# Substitutions in a minibinder against a bacterial GIY-YIG domain-containing protein

Target sequence: MTAMSMPSCDELSAIDDIYHSYNERRRSSRNVAGIRKDSDHHNVYVVYLRNPKKDGRAGYYVGMTGLSPERRFENHKNGVKAARVVKRCGERLVPKLYAHLNPMPYAKAKEMEVFLADSLRKRGYVVYGGH

Starting binder sequence: SIAAALRGLFQRVAGVIERFRQKGAPEEYLAESVRLHDKGTAILSVIEANGPDPDLEEQAFSTLEDLIELLKEIAERFLANQ

The two are predicted to dock like this:
């Protein structure tokens, strides 16, 4: 099943085009190696889930956010654009699995979200999210 | 000037933030978007008061990029189904 994507706001697309045009000309006119700077504002995170399938086994939820992991987890628990399994079964963040990876650019965070989920699944865990 | 061009882009992004609010974007994401907007415009105010500064200009560019990427996340993850 194909996921829906792309924003409906033409203005954001126009701003993005203008920004990239300026940035390309700016970087080109500088012509200096080492002046490149990637944006690092996105985070991946992992939530421990208590008994999400009601079979006594733990699970994990893997997500990505432009907020802090703590704020995003709080949003889940308060039902704000929440993953149902995190609201119902989420007990805590597991920073040991992700803190050393953050922050990173948005595109990188999307890739890492998938990688972390796949890694946990390969280790035999029940994993939600990771899209 | 670079500062003037960036201020124009930040002004347009403020409109996008408000439009996303009207579409029901999550409040904490909107608050972070506003924080990044205010950070960027504060940097621009320092440049305008003290004159051009390549380091501050780079910080303003980086802040704008962070904001655009956050708005892309909002659009793709929370507004794409509207």

All structures and binding outcomes here are computed predictions, not measurements.

## Val13 to Ala

The starting design is the first template, and its Val13, in helix 1, rests against target Ile15. Does the Ala variant bind more tightly?

Prediction: Yes, it binds more tightly and becomes the template. Ala13 only grazes Ile15, but binder Leu9 now reaches that residue, while binder Arg19 and Lys23 meet target Ser8 and Met6. The smaller side chain may let the helix settle closer.

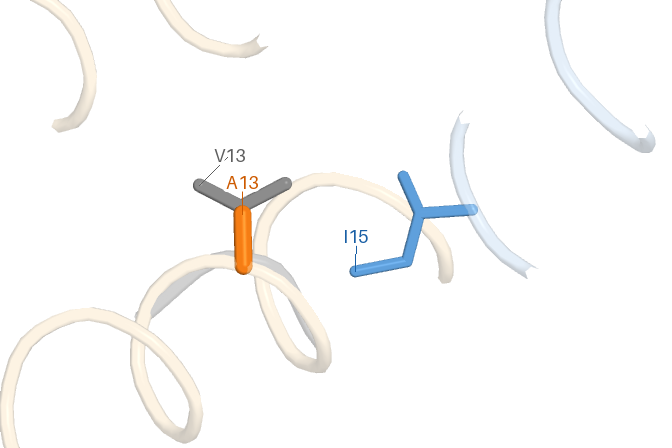
Val13 to Ala beside target Ile15, with the old side chain gray, the new orange and target residues blue. Here and below, any dashes link polar atoms that lie close in one sampled model; a bond that most other predictions lack is treated as absent in the text.

## Glu76 to His

Binder Glu76, in helix 3, hydrogen-bonds to target Tyr106 and forms a salt bridge with target Lys110. What outcome is expected from His?

Prediction: Binding is likely much impaired. No reliable complex emerges, perhaps because mostly neutral histidine cannot replace the charge pair.

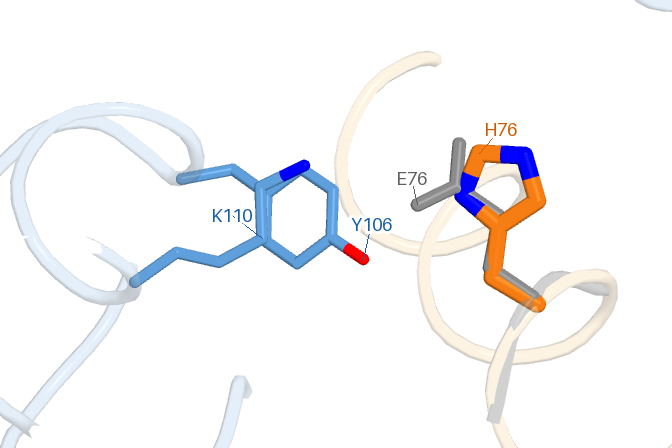
Glu76 to His, overlaid on the template's pose near target Tyr106 and Lys110.

## Glu73 to Tyr

Binder Glu73, in helix 3, hydrogen-bonds to the target's His42 and Gly66 backbone and touches its Thr65 and Tyr106. Is Tyr an upgrade?

Prediction: No, it is a large downgrade, with no dependable binding geometry. A bulky ring probably fits this polar site poorly.

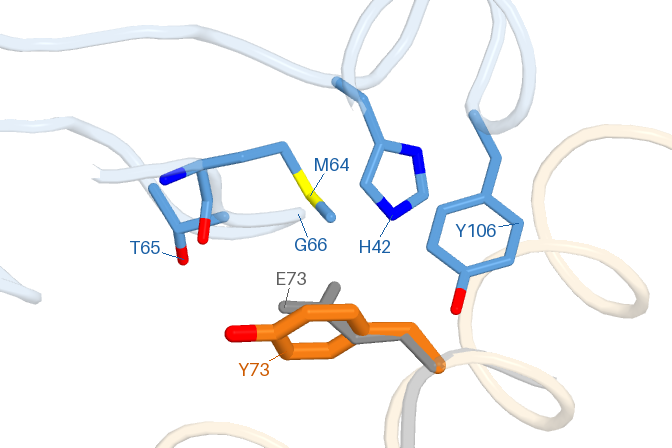
Glu73 to Tyr, overlaid on the template's pose near target His42, Gly66 and Tyr106.

## Glu65 to Ala, Asp66 to Met and Arg77 to Tyr

In helix 3, binder Glu65 and Asp66 hydrogen-bond to target Tyr19 and Ser39 respectively, and binder Arg77 pairs with target Glu113. Does a variant with Ala65, Met66 and Tyr77 at least match the template?

Prediction: No, it falls short, and its placement is uncertain. Lost polar contacts may be responsible, but no single substitution can be blamed.

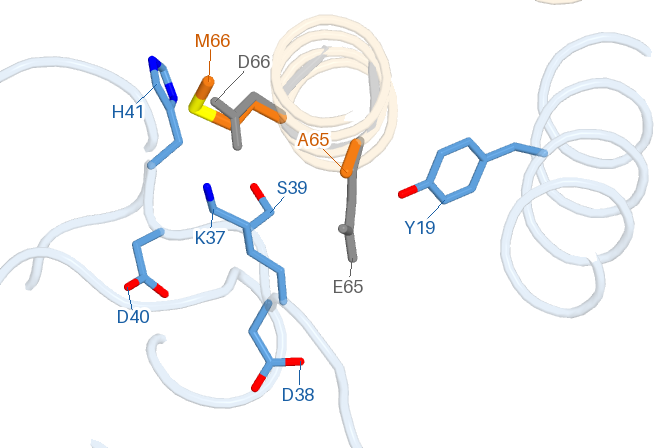
Glu65 to Ala and Asp66 to Met, overlaid on the template's pose near target Tyr19, Ser39 and His41.

## Lys72 to Glu

Binder Lys72, in helix 3, forms a salt bridge with target Asp16 and leans on target Tyr106. Does Glu tighten binding?

Prediction: No, binding is far weaker, and the complex is unresolved. Reversing the charge likely turns attraction to Asp16 into repulsion.

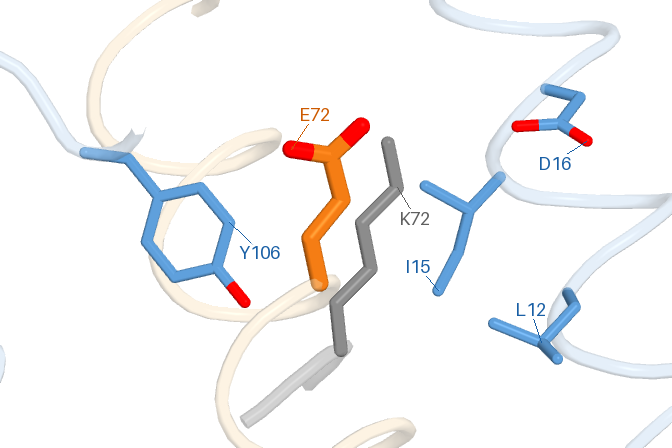
Lys72 to Glu beside target Asp16 and Tyr106.

## Phe78 to Trp

Binder Phe78, late in helix 3, lies against target Lys81. How should Trp affect binding?

Prediction: Binding is likely impaired. The larger ring may be hard to accommodate, though there is no trustworthy pose to confirm this.

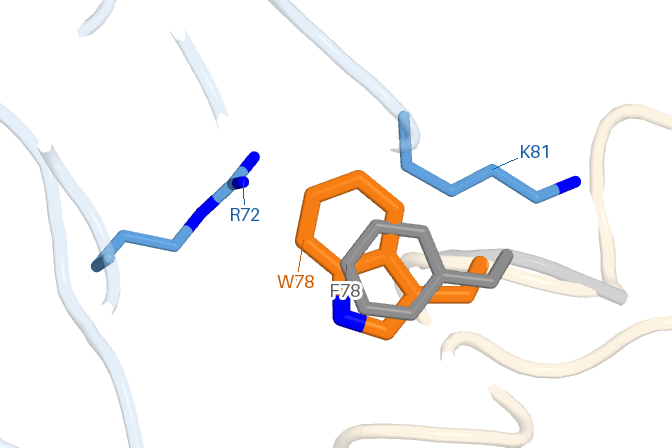
Phe78 to Trp beside target Arg72 and Lys81.

## Arg35 to Tyr

Binder Arg35, in helix 2, only brushes target His41. Is Tyr a step up?

Prediction: No, it is a large step down, leaving no convincing complex. The original residue's marginal contact does not explain this.

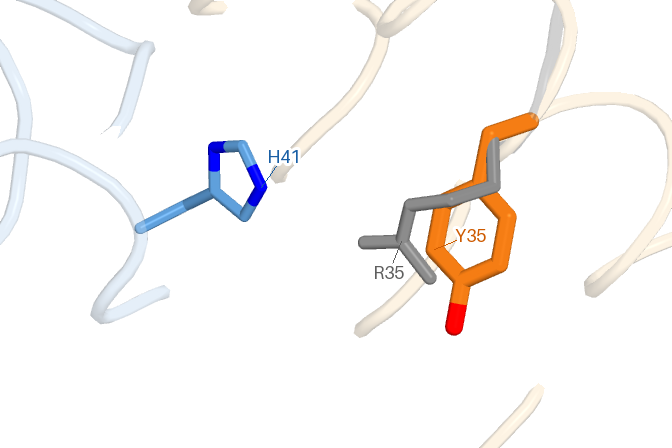
Arg35 to Tyr, overlaid on the template's pose near target His41.

## Phe61 to Asn

Binder Phe61, in helix 3, nestles against target Tyr19, Tyr22, Asn23 and Arg26. Is the Asn variant at least as good as the template?

Prediction: No, it falls far short and cannot be placed reliably. Small, polar asparagine presumably cannot cover this helical surface as the ring does.

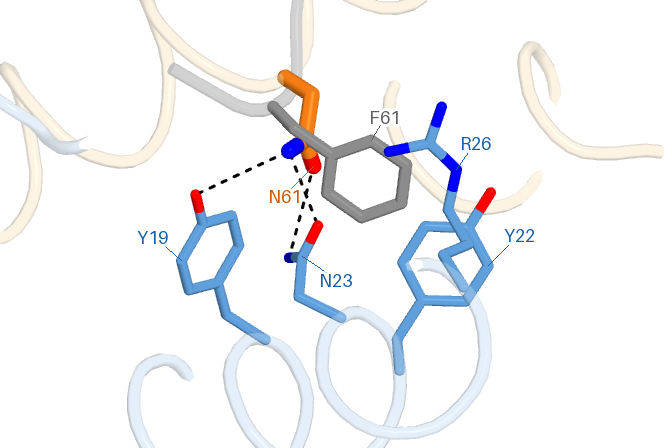
Phe61 to Asn beside target Tyr19, Tyr22, Asn23 and Arg26.

## Glu73 to Trp

The template's Glu73 holds hydrogen bonds to target His42 and Gly66. Does the Trp variant bind more tightly?

Prediction: No, binding is far weaker, with no clear docking arrangement. Like tyrosine, tryptophan probably adds too much bulk where a carboxylate accepts hydrogen bonds.

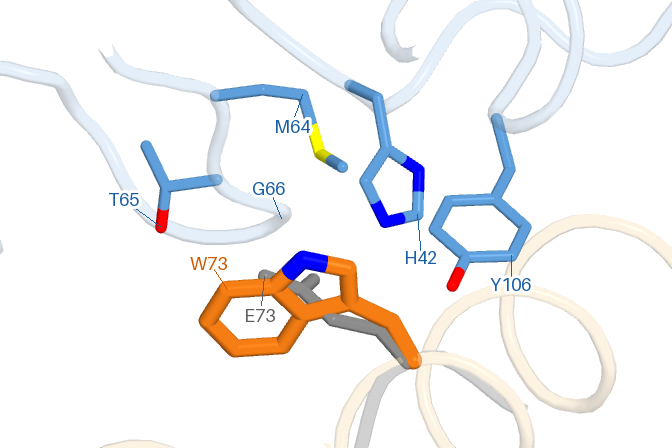
Glu73 to Trp, overlaid on the template's pose near target His42, Gly66 and Tyr106.

## Asp66 to Ser

Binder Asp66 hydrogen-bonds to target Ser39 and touches target His41. What is the expected effect of Ser?

Prediction: Binding is likely much improved, and this variant becomes the template. Ser66 bonds to the Ser39 backbone and still touches His41. Binder Ser62 now meets target Asp38 and Ser39, and binder Glu28 reaches target Arg71. Removing a negative charge near Asp38 may ease the approach to this loop.

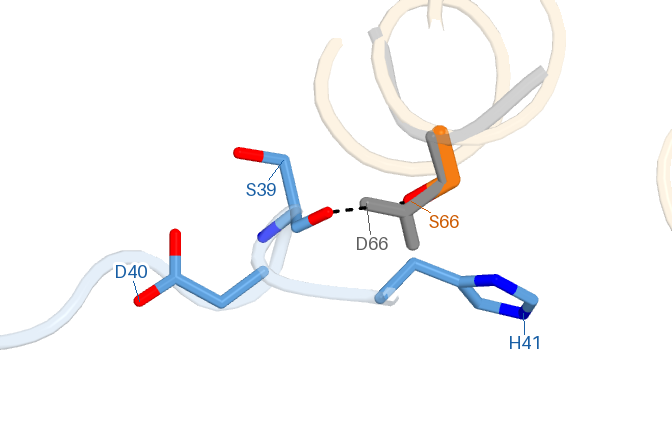
Asp66 to Ser beside target Ser39, Asp40 and His41.

## Glu65 to Lys

In this template, binder Glu65 hydrogen-bonds to target Tyr19 and Ser39. Is Lys an upgrade?

Prediction: No, it is a downgrade. Lys65 touches both residues but loses the hydrogen bonds. New salt bridges, from Lys65 to target Asp16 and binder Lys39 to target Asp38, apparently do not compensate.

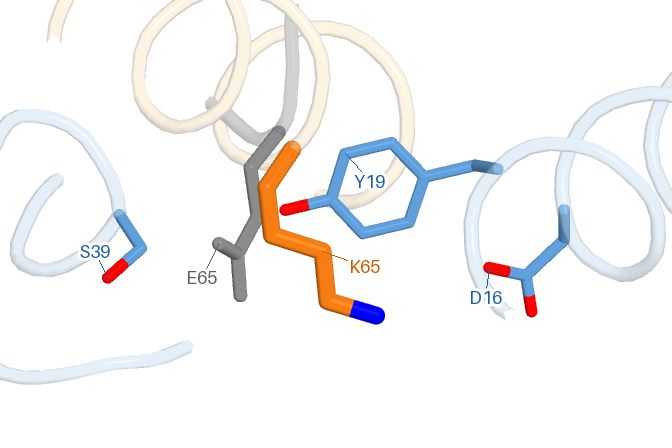
Glu65 to Lys beside target Asp16, Tyr19 and Ser39.

## Leu9 to Asp

Binder Leu9, in helix 1, sits against target Ile15, Ile18 and Tyr19. Does Asp clear the bar set by the template?

Prediction: No, it falls far short. The binder shifts, Asp9 bonds with target Ser21 and Arg25, and binder Arg12 loses its salt bridge to target Glu11 and ends up near the like-charged Arg25. The hydrophobic patch probably disfavors a carboxylate.

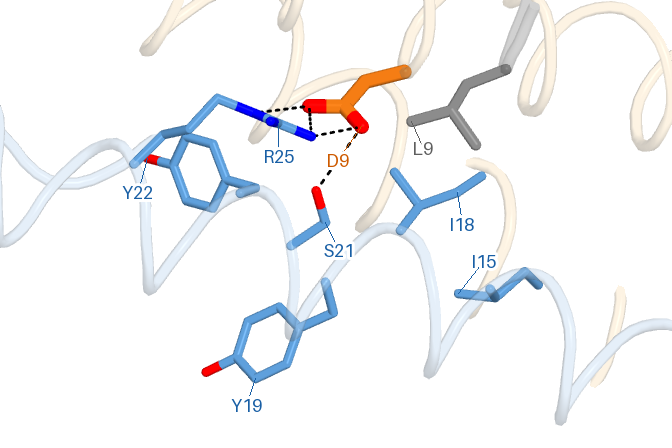
Leu9 to Asp with target Ile15, Ile18, Tyr19, Ser21 and Arg25.

## Glu69 to Asp

Binder Glu69, in helix 3, touches target Tyr106 and hydrogen-bonds to its backbone. Does Asp strengthen binding?

Prediction: No, binding is essentially unchanged, and the template keeps Glu69. Asp makes the same contacts, suggesting that either length suffices.

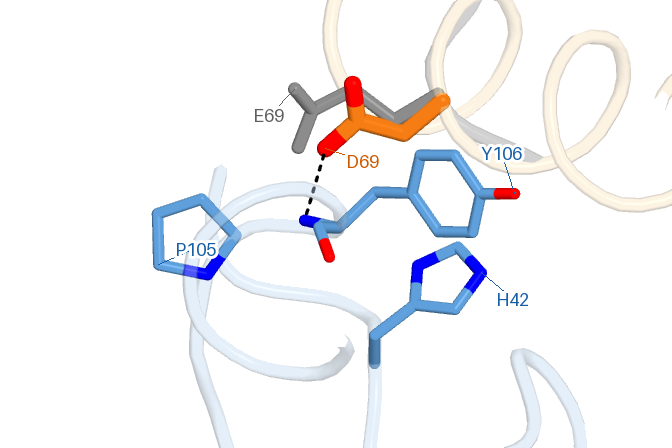
Glu69 to Asp beside target His42, Pro105 and Tyr106.

## Leu64 to Phe, Glu69 to Asp and Phe78 to Tyr

Along helix 3, binder Leu64, Glu69 and Phe78 contact target Tyr19, Tyr106 and Lys81 respectively. What should Phe64, Asp69 and Tyr78 do together?

Prediction: Binding is likely improved, and all three enter the template. Phe64 spans target Ile15 and Tyr19, although binder Ile68 loses touch with the latter. Asp69 preserves the Tyr106 contacts. Tyr78 hydrogen-bonds to target Arg72 and, through its own backbone, to Lys81. Since Asp69 alone is neutral, the gain plausibly comes from one or both rings, but neither is tested separately.

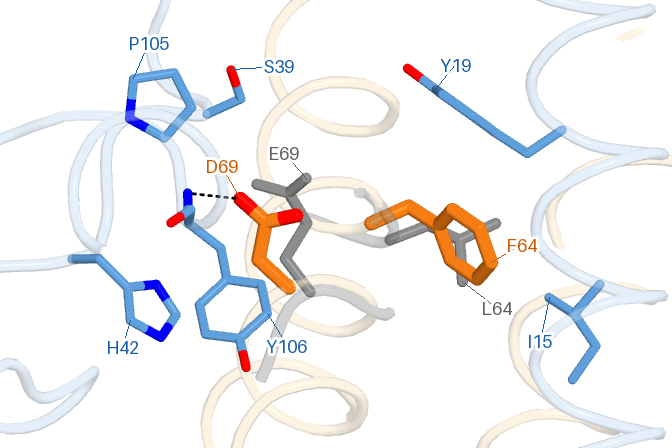
Leu64 to Phe and Glu69 to Asp beside target Ile15, Tyr19 and Tyr106.

## Glu58 to Asp, Ser66 to Asp and Lys72 to Tyr

In helix 3, binder Glu58 pairs with target Arg26 and Arg30, binder Ser66 touches target His41, and binder Lys72 pairs with target Asp16. Is combining Asp58, Asp66 and Tyr72 an upgrade?

Prediction: No, it is a large downgrade without a credible pose. Shortening an acid, undoing the favorable serine and removing a positive charge could each contribute.

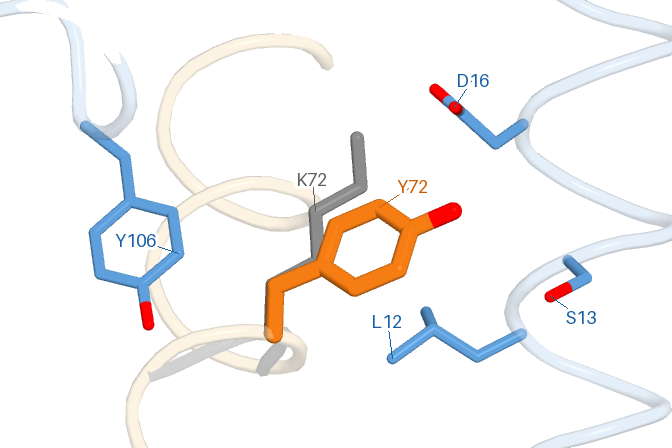
Lys72 to Tyr, overlaid on the template's pose near target Leu12, Asp16 and Tyr106.

## Glu76 to Gln

Binder Glu76 still engages target Tyr106 and Lys110. Does the Gln variant at least equal the template?

Prediction: No, it falls far short, and its position is uncertain. Glutamine keeps glutamate's size and can hydrogen-bond, so this result, like that for histidine, suggests the negative charge matters.

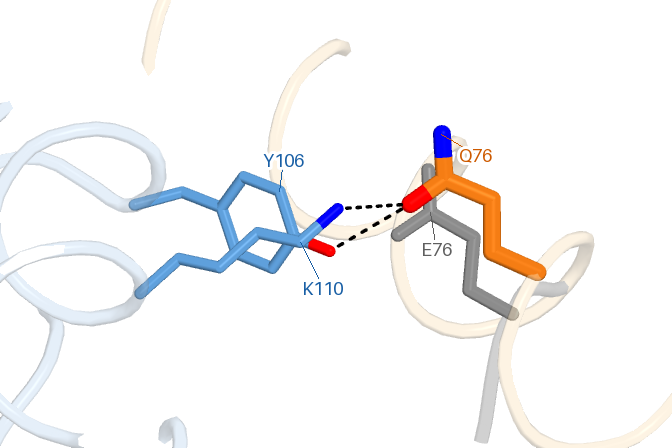
Glu76 to Gln beside target Tyr106 and Lys110.

## What the target wants from a binder

The best design carries Val13 to Ala, Leu64 to Phe, Asp66 to Ser, Glu69 to Asp and Phe78 to Tyr, and is predicted to bind far better than the start.

Its sequence: SIAAALRGLFQRAAGVIERFRQKGAPEEYLAESVRLHDKGTAILSVIEANGPDPDLEEQAFSTFESLIDLLKEIAERYLANQ

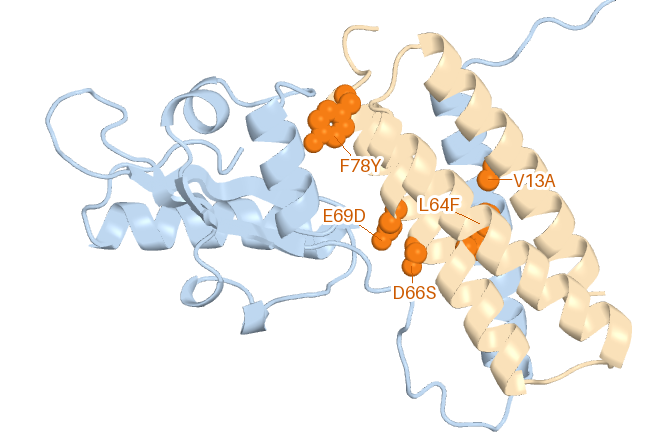
The final complex, with the target pale blue, the binder pale orange and side chains that differ from the start as orange spheres.

The predictions favor an interface carried mainly by binder helix 3, with matched polar partners: Glu76 for target Lys110, Lys72 for target Asp16, Glu73 for target His42 and Gly66, and Glu65 for target Tyr19. Either acid serves at binder position 69.

Against the target helix bearing Ile15 and Tyr19, they favor the binder's hydrophobic Leu9 and Phe61 and a small Ala13. Small, neutral Ser66 suits the target loop around Ser39. Binder Phe64 and Tyr78 are supported only as part of a combination.

On the binder, the predictions argue against neutralizing Glu76, reversing the charge at 65 or 72, putting Asp at 9 or Asn at 61, introducing aromatic rings at 73, and enlarging 78 to Trp. They also favor Arg over Tyr at 35, for reasons the contacts leave open.